A glutamate stands out on this site, a charged side chain in a loop otherwise rich in small and greasy residues, just ahead of an exposed strand. It belongs to a DUF3515 family protein from Actinomycetes, and the binder is a 64-residue minibinder. No affinity has been measured at any point here: the structures and the binding outcomes alike are computed predictions.

Target sequence: MSASLALAGCGAHGISVTLPDEAGSPACQSLTGLWPSTVGGFPARTVEPDSPAARAWGDPAIIAICGYPPPPPSTLECLSVNGVDWVVQPRSNGVQFTTYGRSPALDVLVPSAYAPEPLLLPAFSTVGAALPTTGRACS
Starting binder sequence: QNEKKEFNRKMAALIFAIRYEARFLHREGLLSDERFKEILEILEELMKKYLGFDYRFLDPPDRQ

The predicted pose of the binder on its target:
Amino acid sequence: MSASLALAGCGAHGISVTLPDEAGSPACQSLTGLWPSTVGGFPARTVEPDSPAARAWGDPAIIAICGYPPPPPSTLECLSVNGVDWVVQPRSNGVQFTTYGRSPALDVLVPSAYAPEPLLLPAFSTVGAALPTTGRACS
Amino acid sequence: QNEKKEFNRKMAALIFAIRYEARFLHREGLLSDERFKEILEILEELMKKYLGFDYRFLDPPDRQ
Repeated sequence: MSASLALAGCGAHGISVTLPDEAGSPACQSLTGLWPSTVGGFPARTVEPDSPAARAWGDPAIIAICGYPPPPPSTLECLSVNGVDWVVQPRSNGVQFTTYGRSPALDVLVPSAYAPEPLLLPAFSTVGAALPTTGRACS
Repeated sequence: QNEKKEFNRKMAALIFAIRYEARFLHREGLLSDERFKEILEILEELMKKYLGFDYRFLDPPDRQ
């Protein structure tokens, strides 16, 4: 008898995320009312564990997580969008955008299905701007 | 609105593609610093004019 559970993927599971240490910080917890209701025209989705510091949208999921250490200076491309600076890190299946000059940092992972991925960043300007600045900027 | 959303997406894709090529040519020494800056400023103006967003294409942080 084999367990035929694998197809339980048809169940309504939330998007599993791993929360960084500072997700519990007051700054990240304060984002709860600031997240956009839609991103790219797609509605919000459940994340697990549920947290004010994390939200997801669409399928494949666009995932935003607050609570990372601010990125160090680097040679990666930087974009400023509505006054919020982002370091751009290409990934195999999308792009990872991390706020620069804010602590804690906000990470937004955009799957390549949503190319051009930076076009989604304005949806995160409000939450990004709510995070305390460090005084550093891209240029 | 559907037509405007599609136009915006296509316009943004082209702007980002031009930026990638210009940056490549610049790193290869085939495009001067001044010309590269001019191209980026034009692209930033297009983003603002047609997409309504204030994008700035910046140098990497703390580049030496």

The glutamate is Glu77 of the target. In the starting model, binder Arg19, on the first helix, forms a salt bridge with it, and Arg23 packs alongside. The same helix sets Arg9, Ala12, Ala13 and Phe16 against target Pro116, Pro118 and Leu119. Further along the binder, a short strand and its flanking loops run beside the target strand. There the backbones of Asp54, Arg56 and Leu58 pair with those of Asn82, Ser80 and Cys78, while Phe53, Tyr55 and Phe57 cover Pro122, Val81, Pro118 and Leu79. Pro60, Pro61 and Asp62 finish the contact over Pro73, Thr75, Leu76 and Tyr100. Each mutant below is compared with the incumbent, the best design so far.

The first mutant is F53W+R56D. In the starting design, Phe53 packs on Pro122, while Arg56 pairs with Ser80 through its backbone and rests its side chain there. The pair of substitutions is predicted to be unfavorable for binding, and the incumbent stays. The mutant's modelled pose is too uncertain to read contacts from, so the cause stays open. R56D does reverse a charge, but its effect cannot be separated from that of the larger Trp53.

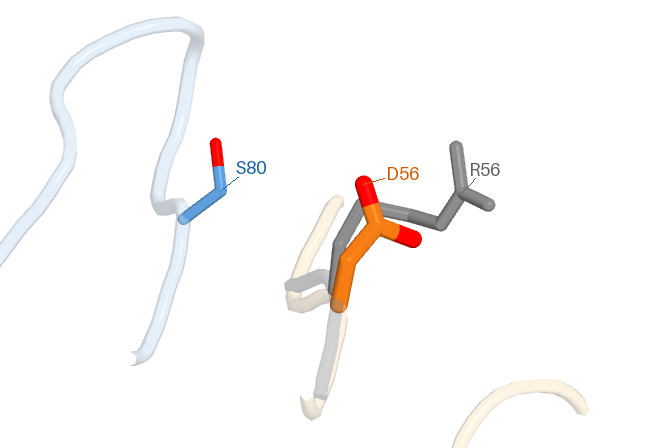
R56D beside target Ser80, with the old side chain in gray, the new one in orange and the target's residues in blue. Throughout, dashed lines are the polar contacts of just the one model drawn; the description keeps to bonds found in a majority of the models.

R9Y+L58V changes the first helix and the loop after the strand. Arg9 packs on Leu119; Leu58 pairs with the Cys78 backbone and touches Ser80, Cys138 and Ser139. According to the prediction, the mutant is no better or worse at holding the target, and it is not carried forward. Tyr9 now reaches Pro116 as well as Leu119 and hydrogen-bonds to the backbone of Ala115. Val58 keeps its backbone pairing but loses both serines, as its shorter side chain would suggest.

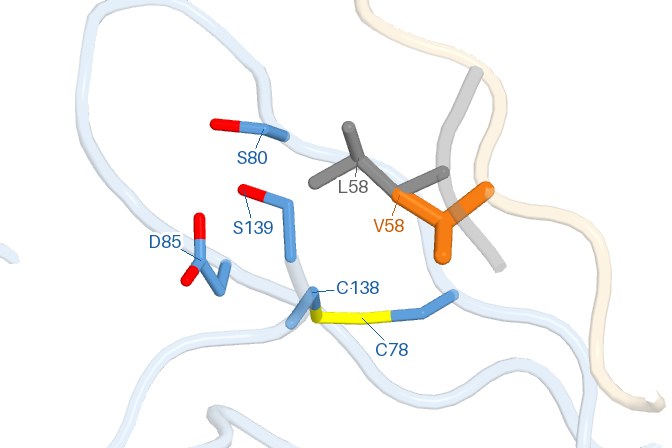
L58V among target Cys78, Ser80, Asp85, Cys138 and Ser139.

L51Y+F57W enlarges two hydrophobic positions. Leu51, on the second helix, only grazes Leu119, while Phe57 lies on Leu79. In the modelled mutant, recognition of the target is intact, with no gain, so the incumbent remains. Tyr51 still only grazes Leu119, and Trp57 still covers Leu79, probably because one broad aromatic ring system replaces another. Tyr55 also comes to touch Leu79, while Arg9 and Ala13 lose their contacts.

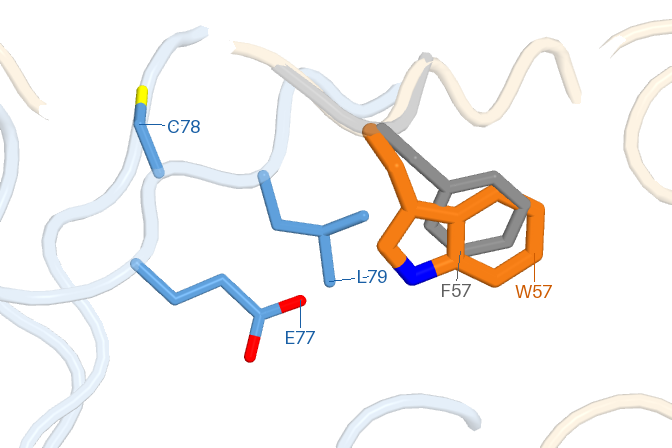
F57W beside target Glu77, Cys78 and Leu79.

F53H+L58K returns to two positions already seen, replacing the Phe53 that covers Pro122 and the Leu58 that sits among Cys78, Ser80, Cys138 and Ser139. The predicted binding is greatly improved relative to the incumbent, and this mutant replaces it. His53 still packs on Pro122 and adds a hydrogen bond to Asn82. Lys58 keeps every contact of Leu58, forms a salt bridge with Asp85 and hydrogen-bonds to the Cys138 backbone. A positive charge facing the acidic Asp85 is a likely contributor, though the two substitutions are not tested apart.

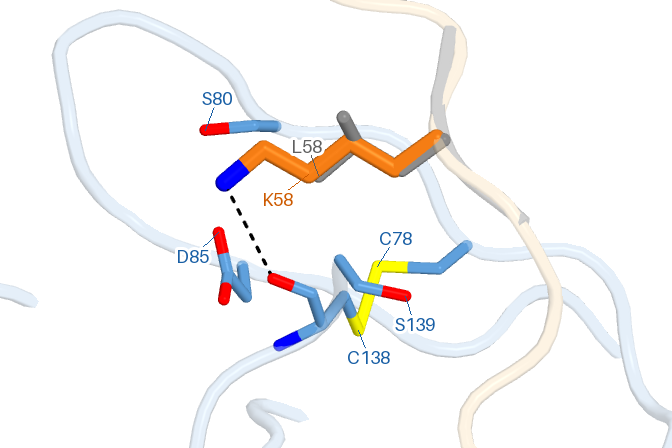
L58K among target Cys78, Ser80, Asp85, Cys138 and Ser139.

R19Y+D59N removes the arginine that forms the salt bridge with Glu77 and neutralizes Asp59, which merely brushes Cys78, Cys138 and Ser139. Carrying both substitutions, the complex is predicted to be more stable than the incumbent, and the mutant is carried forward. Tyr19 hardly reaches Glu77, but Arg23 takes over the salt bridge. Asn59 now packs on Ser139, where a neutral polar side chain may suit the serine. Phe16 shifts from Pro116 to Leu79. Which substitution matters more is unresolved.

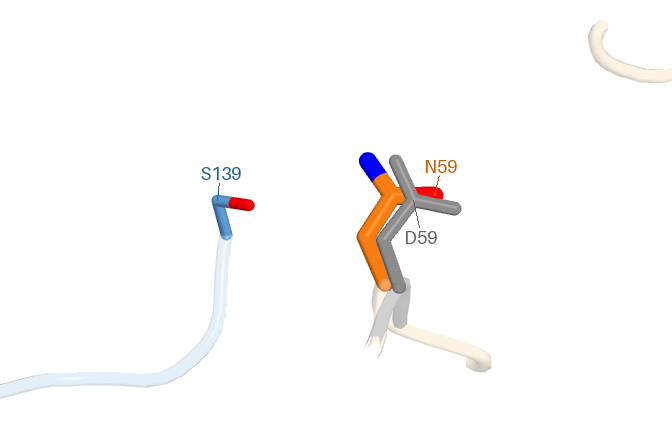
D59N beside target Ser139.

L51F+D54K+F57L+D62W makes four changes at once. Leu51 packs on Leu119 and Phe57 on Leu79, while Asp54 and Asp62 pair through their backbones with Asn82 and Ser74. The combination is predicted to be strongly unfavorable for binding, so the incumbent stands. Phe51 holds Leu119, and both backbone pairings survive. Leu57, however, only skims Leu79, and contacts from Ala13, Arg56 and Asn59 vanish. The loss of the aromatic ring at 57 is a plausible part of the damage, but none of the four is isolated.

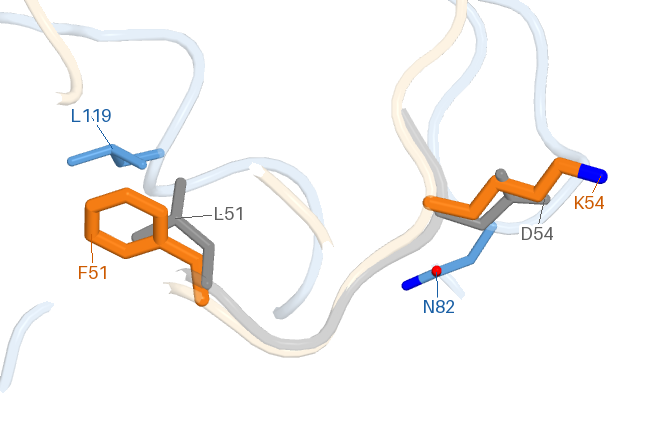
D54K and L51F, with target Asn82 and Leu119.

K5N+F57L+N59G+P60K repeats the leucine at 57 in different company. Lys5 has no steady contact, Phe57 packs on Leu79, Asn59 on Ser139, and Pro60 on Thr75 and Leu76. According to the prediction, the mutant is far worse at holding the target, and it is dropped. Gly59 and Lys60 gain backbone hydrogen bonds with Cys78 and Ser139, yet Leu57 again barely meets Leu79, and Lys60 no longer packs on Leu76. Pro61 and Gln64 also lose contacts. The shared F57L again suggests that an aromatic ring is useful here, though the other changes may also do harm.

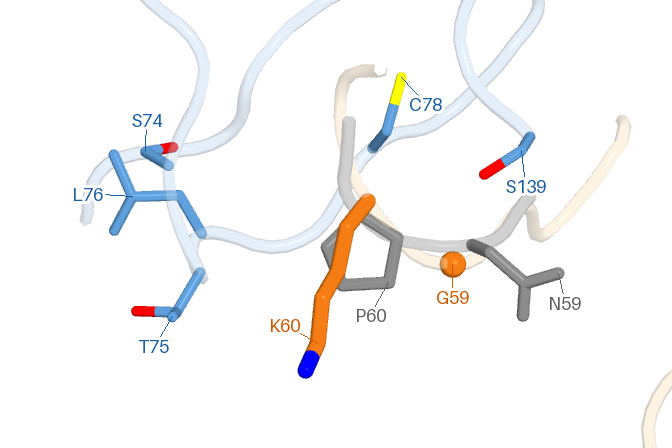
P60K and N59G, with target Ser74, Thr75, Leu76, Cys78 and Ser139.

Y20R+R35E+K37R+L51A lies mostly away from the target. Arg35 and Lys37, on the second helix, have no steady contact; Tyr20 hydrogen-bonds to Glu77, and Leu51 packs on Leu119. In the modelled mutant, recognition of the target is better, and it becomes the incumbent. Arg20 makes no steady contact and Ala51 just brushes Leu119. His53 now packs on Asn82 and Asp62 on Ser74, while Gln64 loses its hold on Arg136 and the Ala137 backbone. These contacts do not clearly explain the gain.

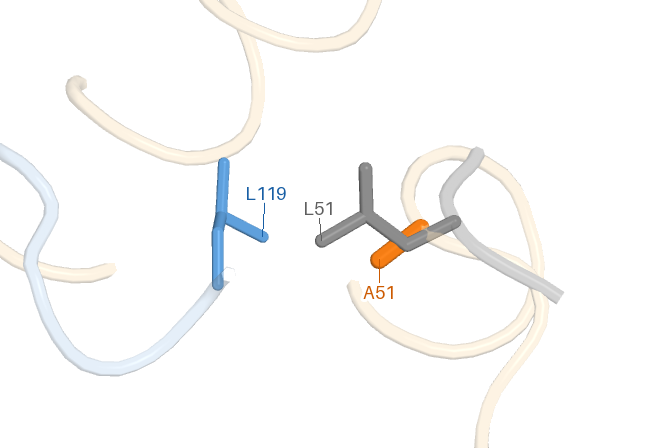
L51A beside target Leu119.

A12S+Y19K alters two helix positions. Ala12 packs on Leu119, and Tyr19 now both packs on Glu77 and hydrogen-bonds to it. The predicted binding is unchanged relative to the incumbent, which is kept. Ser12 still lies on Leu119, and Lys19 forms a salt bridge with Glu77. An opposite charge probably makes up for the lost tyrosine contact.

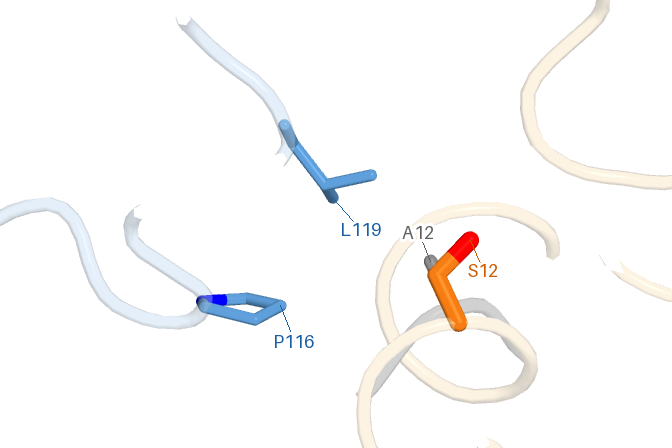
A12S beside target Pro116 and Leu119.

D54L+P61M affects both ends of the strand segment. Asp54 pairs with the Asn82 backbone; Pro61 pairs with Ser74 and packs on Val87, Tyr100 and Cys138. Carrying these substitutions, the complex is predicted to be less stable than the incumbent, which remains in place. Leu54 keeps its backbone bonds, but Met61 exchanges all its former contacts for one backbone hydrogen bond to Ser139. Lys58 also loses Asp85, despite new hydrogen bonds from Arg23 and Asn59 to the Thr75 backbone. Flexible methionine may be a poor substitute for rigid proline, though D54L could contribute.

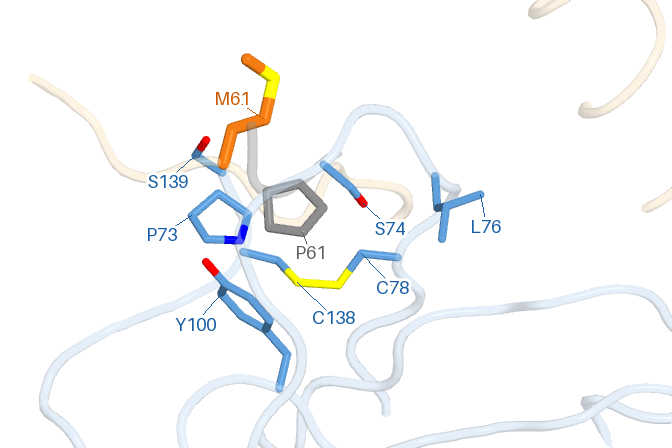
P61M among target Pro73, Ser74, Leu76, Cys78, Tyr100, Cys138 and Ser139.

R27K+D62E makes two conservative changes. Arg27 has no steady contact, while Asp62 pairs with the Ser74 backbone and packs on Ser74 and Thr75. The mutant is predicted to be neutral for binding and is not adopted. Glu62 retains the charge but only grazes Pro73, so the contacts lost by Asp62 seem to carry little weight here.

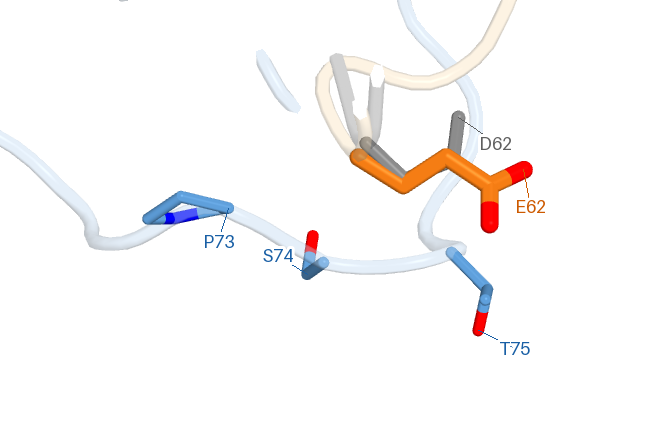
D62E beside target Pro73, Ser74 and Thr75.

R9K+A13S goes back to the helix. Arg9 lightly touches Ala115, Pro116 and Leu119, and Ala13 packs on Pro116. According to the prediction, the mutant holds the target no better or worse, so the incumbent continues. Lys9 now packs on Pro116 while Ser13 barely reaches it, and this exchange may balance out. Pro61 loses Val87.

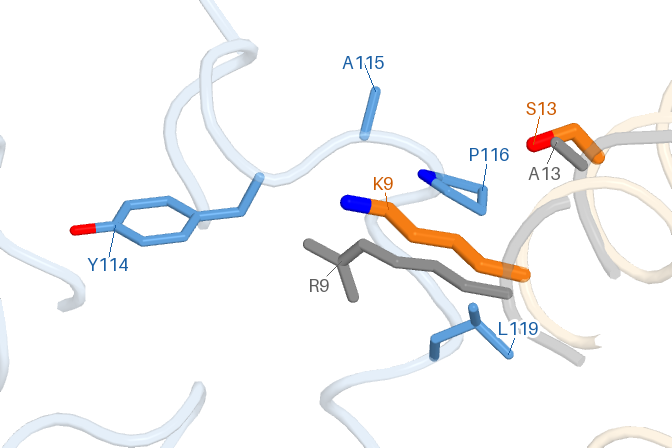
R9K and A13S, with target Tyr114, Ala115, Pro116 and Leu119.

R27K+R56N pairs the contact-free position 27 with Arg56, whose backbone pairs with Ser80 and whose side chain packs there. In the modelled mutant, recognition of the target is intact, without improvement, and the incumbent is retained. Asn56 keeps the backbone pairing but not the packing. Gln64 regains its hydrogen bond to the Ala137 backbone, while Lys58 loses its salt bridge with Asp85. The retained backbone pairing may explain why the shorter, neutral side chain is tolerated.

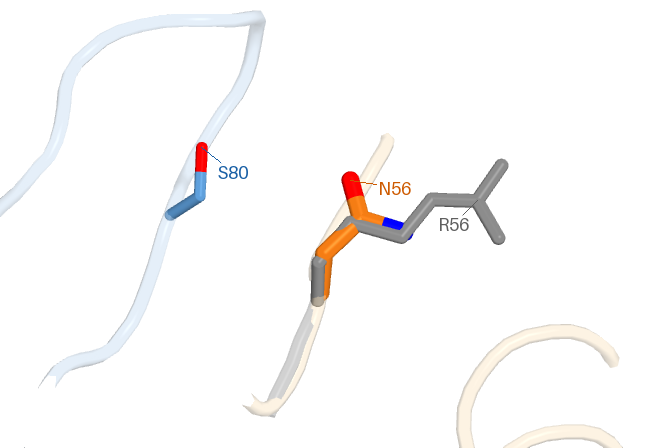
R56N beside target Ser80.

R9A+H53Y trims the helix and replaces the histidine that hydrogen-bonds to Asn82 and packs on Asn82 and Pro122. Arg9 has only light contacts. The predicted binding is weakened relative to the incumbent, which stays. Tyr53 still packs on both residues but makes no hydrogen bond, and Ala9 only brushes Leu119. The lost hydrogen bond is a reasonable suspect, though R9A may add to the deficit.

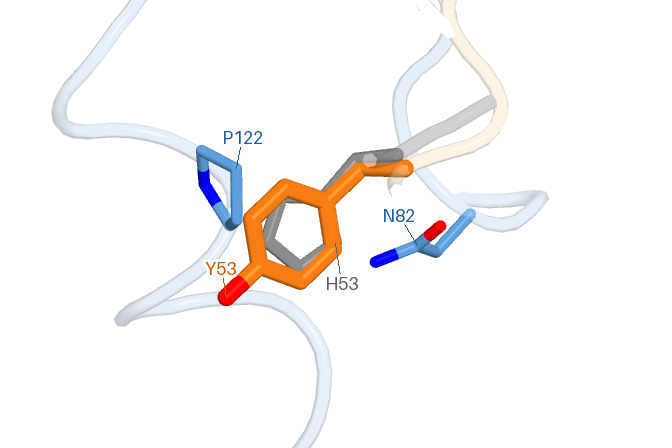
H53Y beside target Asn82 and Pro122.

Y55H+D62E replaces the tyrosine at the center of the strand. Tyr55 packs on Leu79, Val81, Pro118 and Pro122 and hydrogen-bonds to the Pro118 backbone; Asp62 contacts Ser74 and Thr75. Carrying both substitutions, the complex is predicted to be far less stable than the incumbent, which is kept. Glu62 preserves the contacts of Asp62, but His55 touches only Val81, and His53 lets go of Asn82. As D62E is neutral alongside R27K, most of the loss probably comes from Y55H, which puts a smaller, more polar ring against a greasy patch.

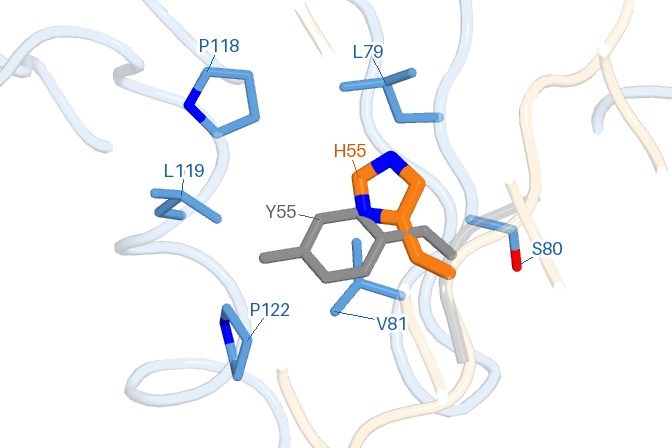
Y55H among target Leu79, Ser80, Val81, Pro118, Leu119 and Pro122.

A13I+P60Y adds bulk at two contacts: Ala13 on Pro116, and Pro60 on Thr75 and Leu76. The pair is predicted to be unfavorable for binding and is set aside. Ile13 still packs on Pro116. Tyr60 keeps Thr75 and gains backbone pairing with Ser139, but loses Leu76. Nearby, Asn59 loses Ser139, and Pro61 loses Ser74 and Val87. The added bulk may disturb the loop, although the two substitutions are not separated.

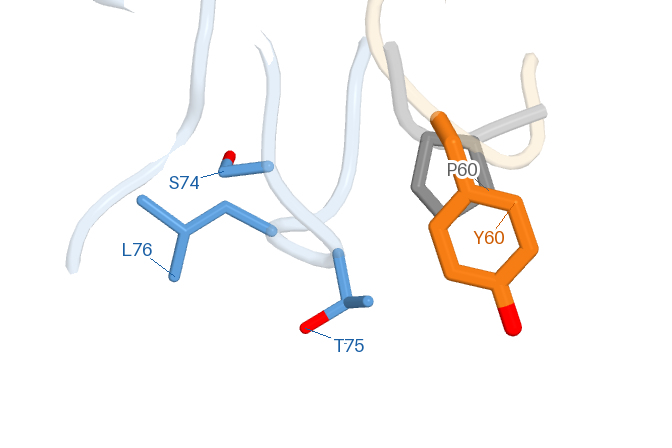
P60Y beside target Ser74, Thr75 and Leu76.

A12L+A13S+M47F+D54H spans both helices and the loop. Ala12 packs on Leu119, Ala13 on Pro116, Met47 barely meets Leu119, and Asp54 pairs with the Asn82 backbone. According to the prediction, the mutant is much worse at holding the target, and the incumbent survives. Leu12, Phe47 and Phe16 all now pack on Leu119, and His54 keeps its backbone bonds. Arg56 and Asp62, however, lose side-chain contacts. Larger hydrophobic groups around Leu119 may crowd the helix, but no single culprit can be named.

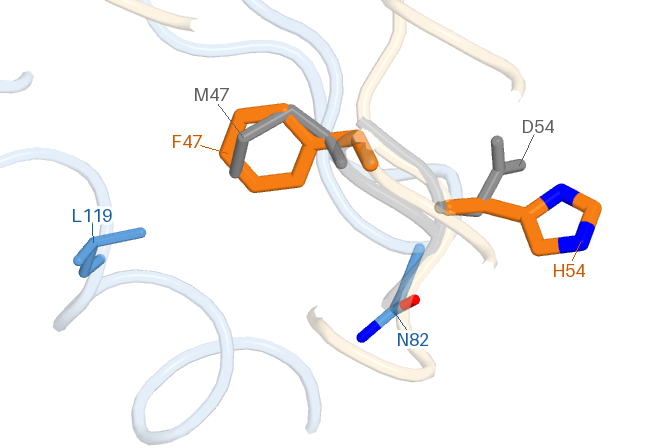
D54H and M47F, with target Asn82 and Leu119.

The best design overall is therefore the Y20R+R35E+K37R+L51A mutant, which also carries F53H, L58K, R19Y and D59N. It is predicted to bind far better than the starting design.

Final binder sequence: QNEKKEFNRKMAALIFAIYREARFLHREGLLSDEEFREILEILEELMKKYAGHDYRFKNPPDRQ

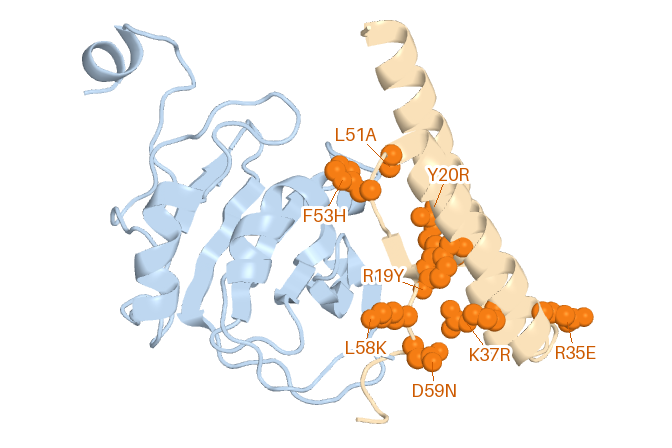
The whole final complex, with the target in pale blue, the binder in pale orange and the side chains that differ from the start shown as orange spheres.

Taken together, the predictions favor a binder that lines its backbone up with target residues Cys78 to Asn82 and chooses its side chains to match. Position 55 wants a tyrosine, broad enough to cover Leu79, Val81, Pro118 and Pro122 and able to hydrogen-bond to the Pro118 backbone. Position 57 favors an aromatic ring over Leu79: tryptophan is tolerated, whereas both mutants with leucine fare far worse, always in mixed company. Position 58 appears to suit lysine, near Asp85, and position 53 histidine, near Asn82, although their shared gain is never divided and the salt bridge to Asp85 can disappear without a predicted loss.

Glu77 accepts a positive charge or a tyrosine from position 19. Against Pro116 and Leu119, small residues at 12 and 13 are the safer choice, as serine is tolerated at each in a neutral mutant, while the bulkier replacements occur only in weakened ones. At 60 and 61, prolines are favored over the alternatives tried, and asparagine at 59 looks preferable to glycine, again with partner substitutions clouding the case. Asp54 is also best left alone: lysine, leucine and histidine all appear in weakened mutants even though the backbone bonds persist. Position 56 tolerates asparagine, while aspartate there remains doubtful. The broader caution is that extra contact area does not by itself bring a better prediction.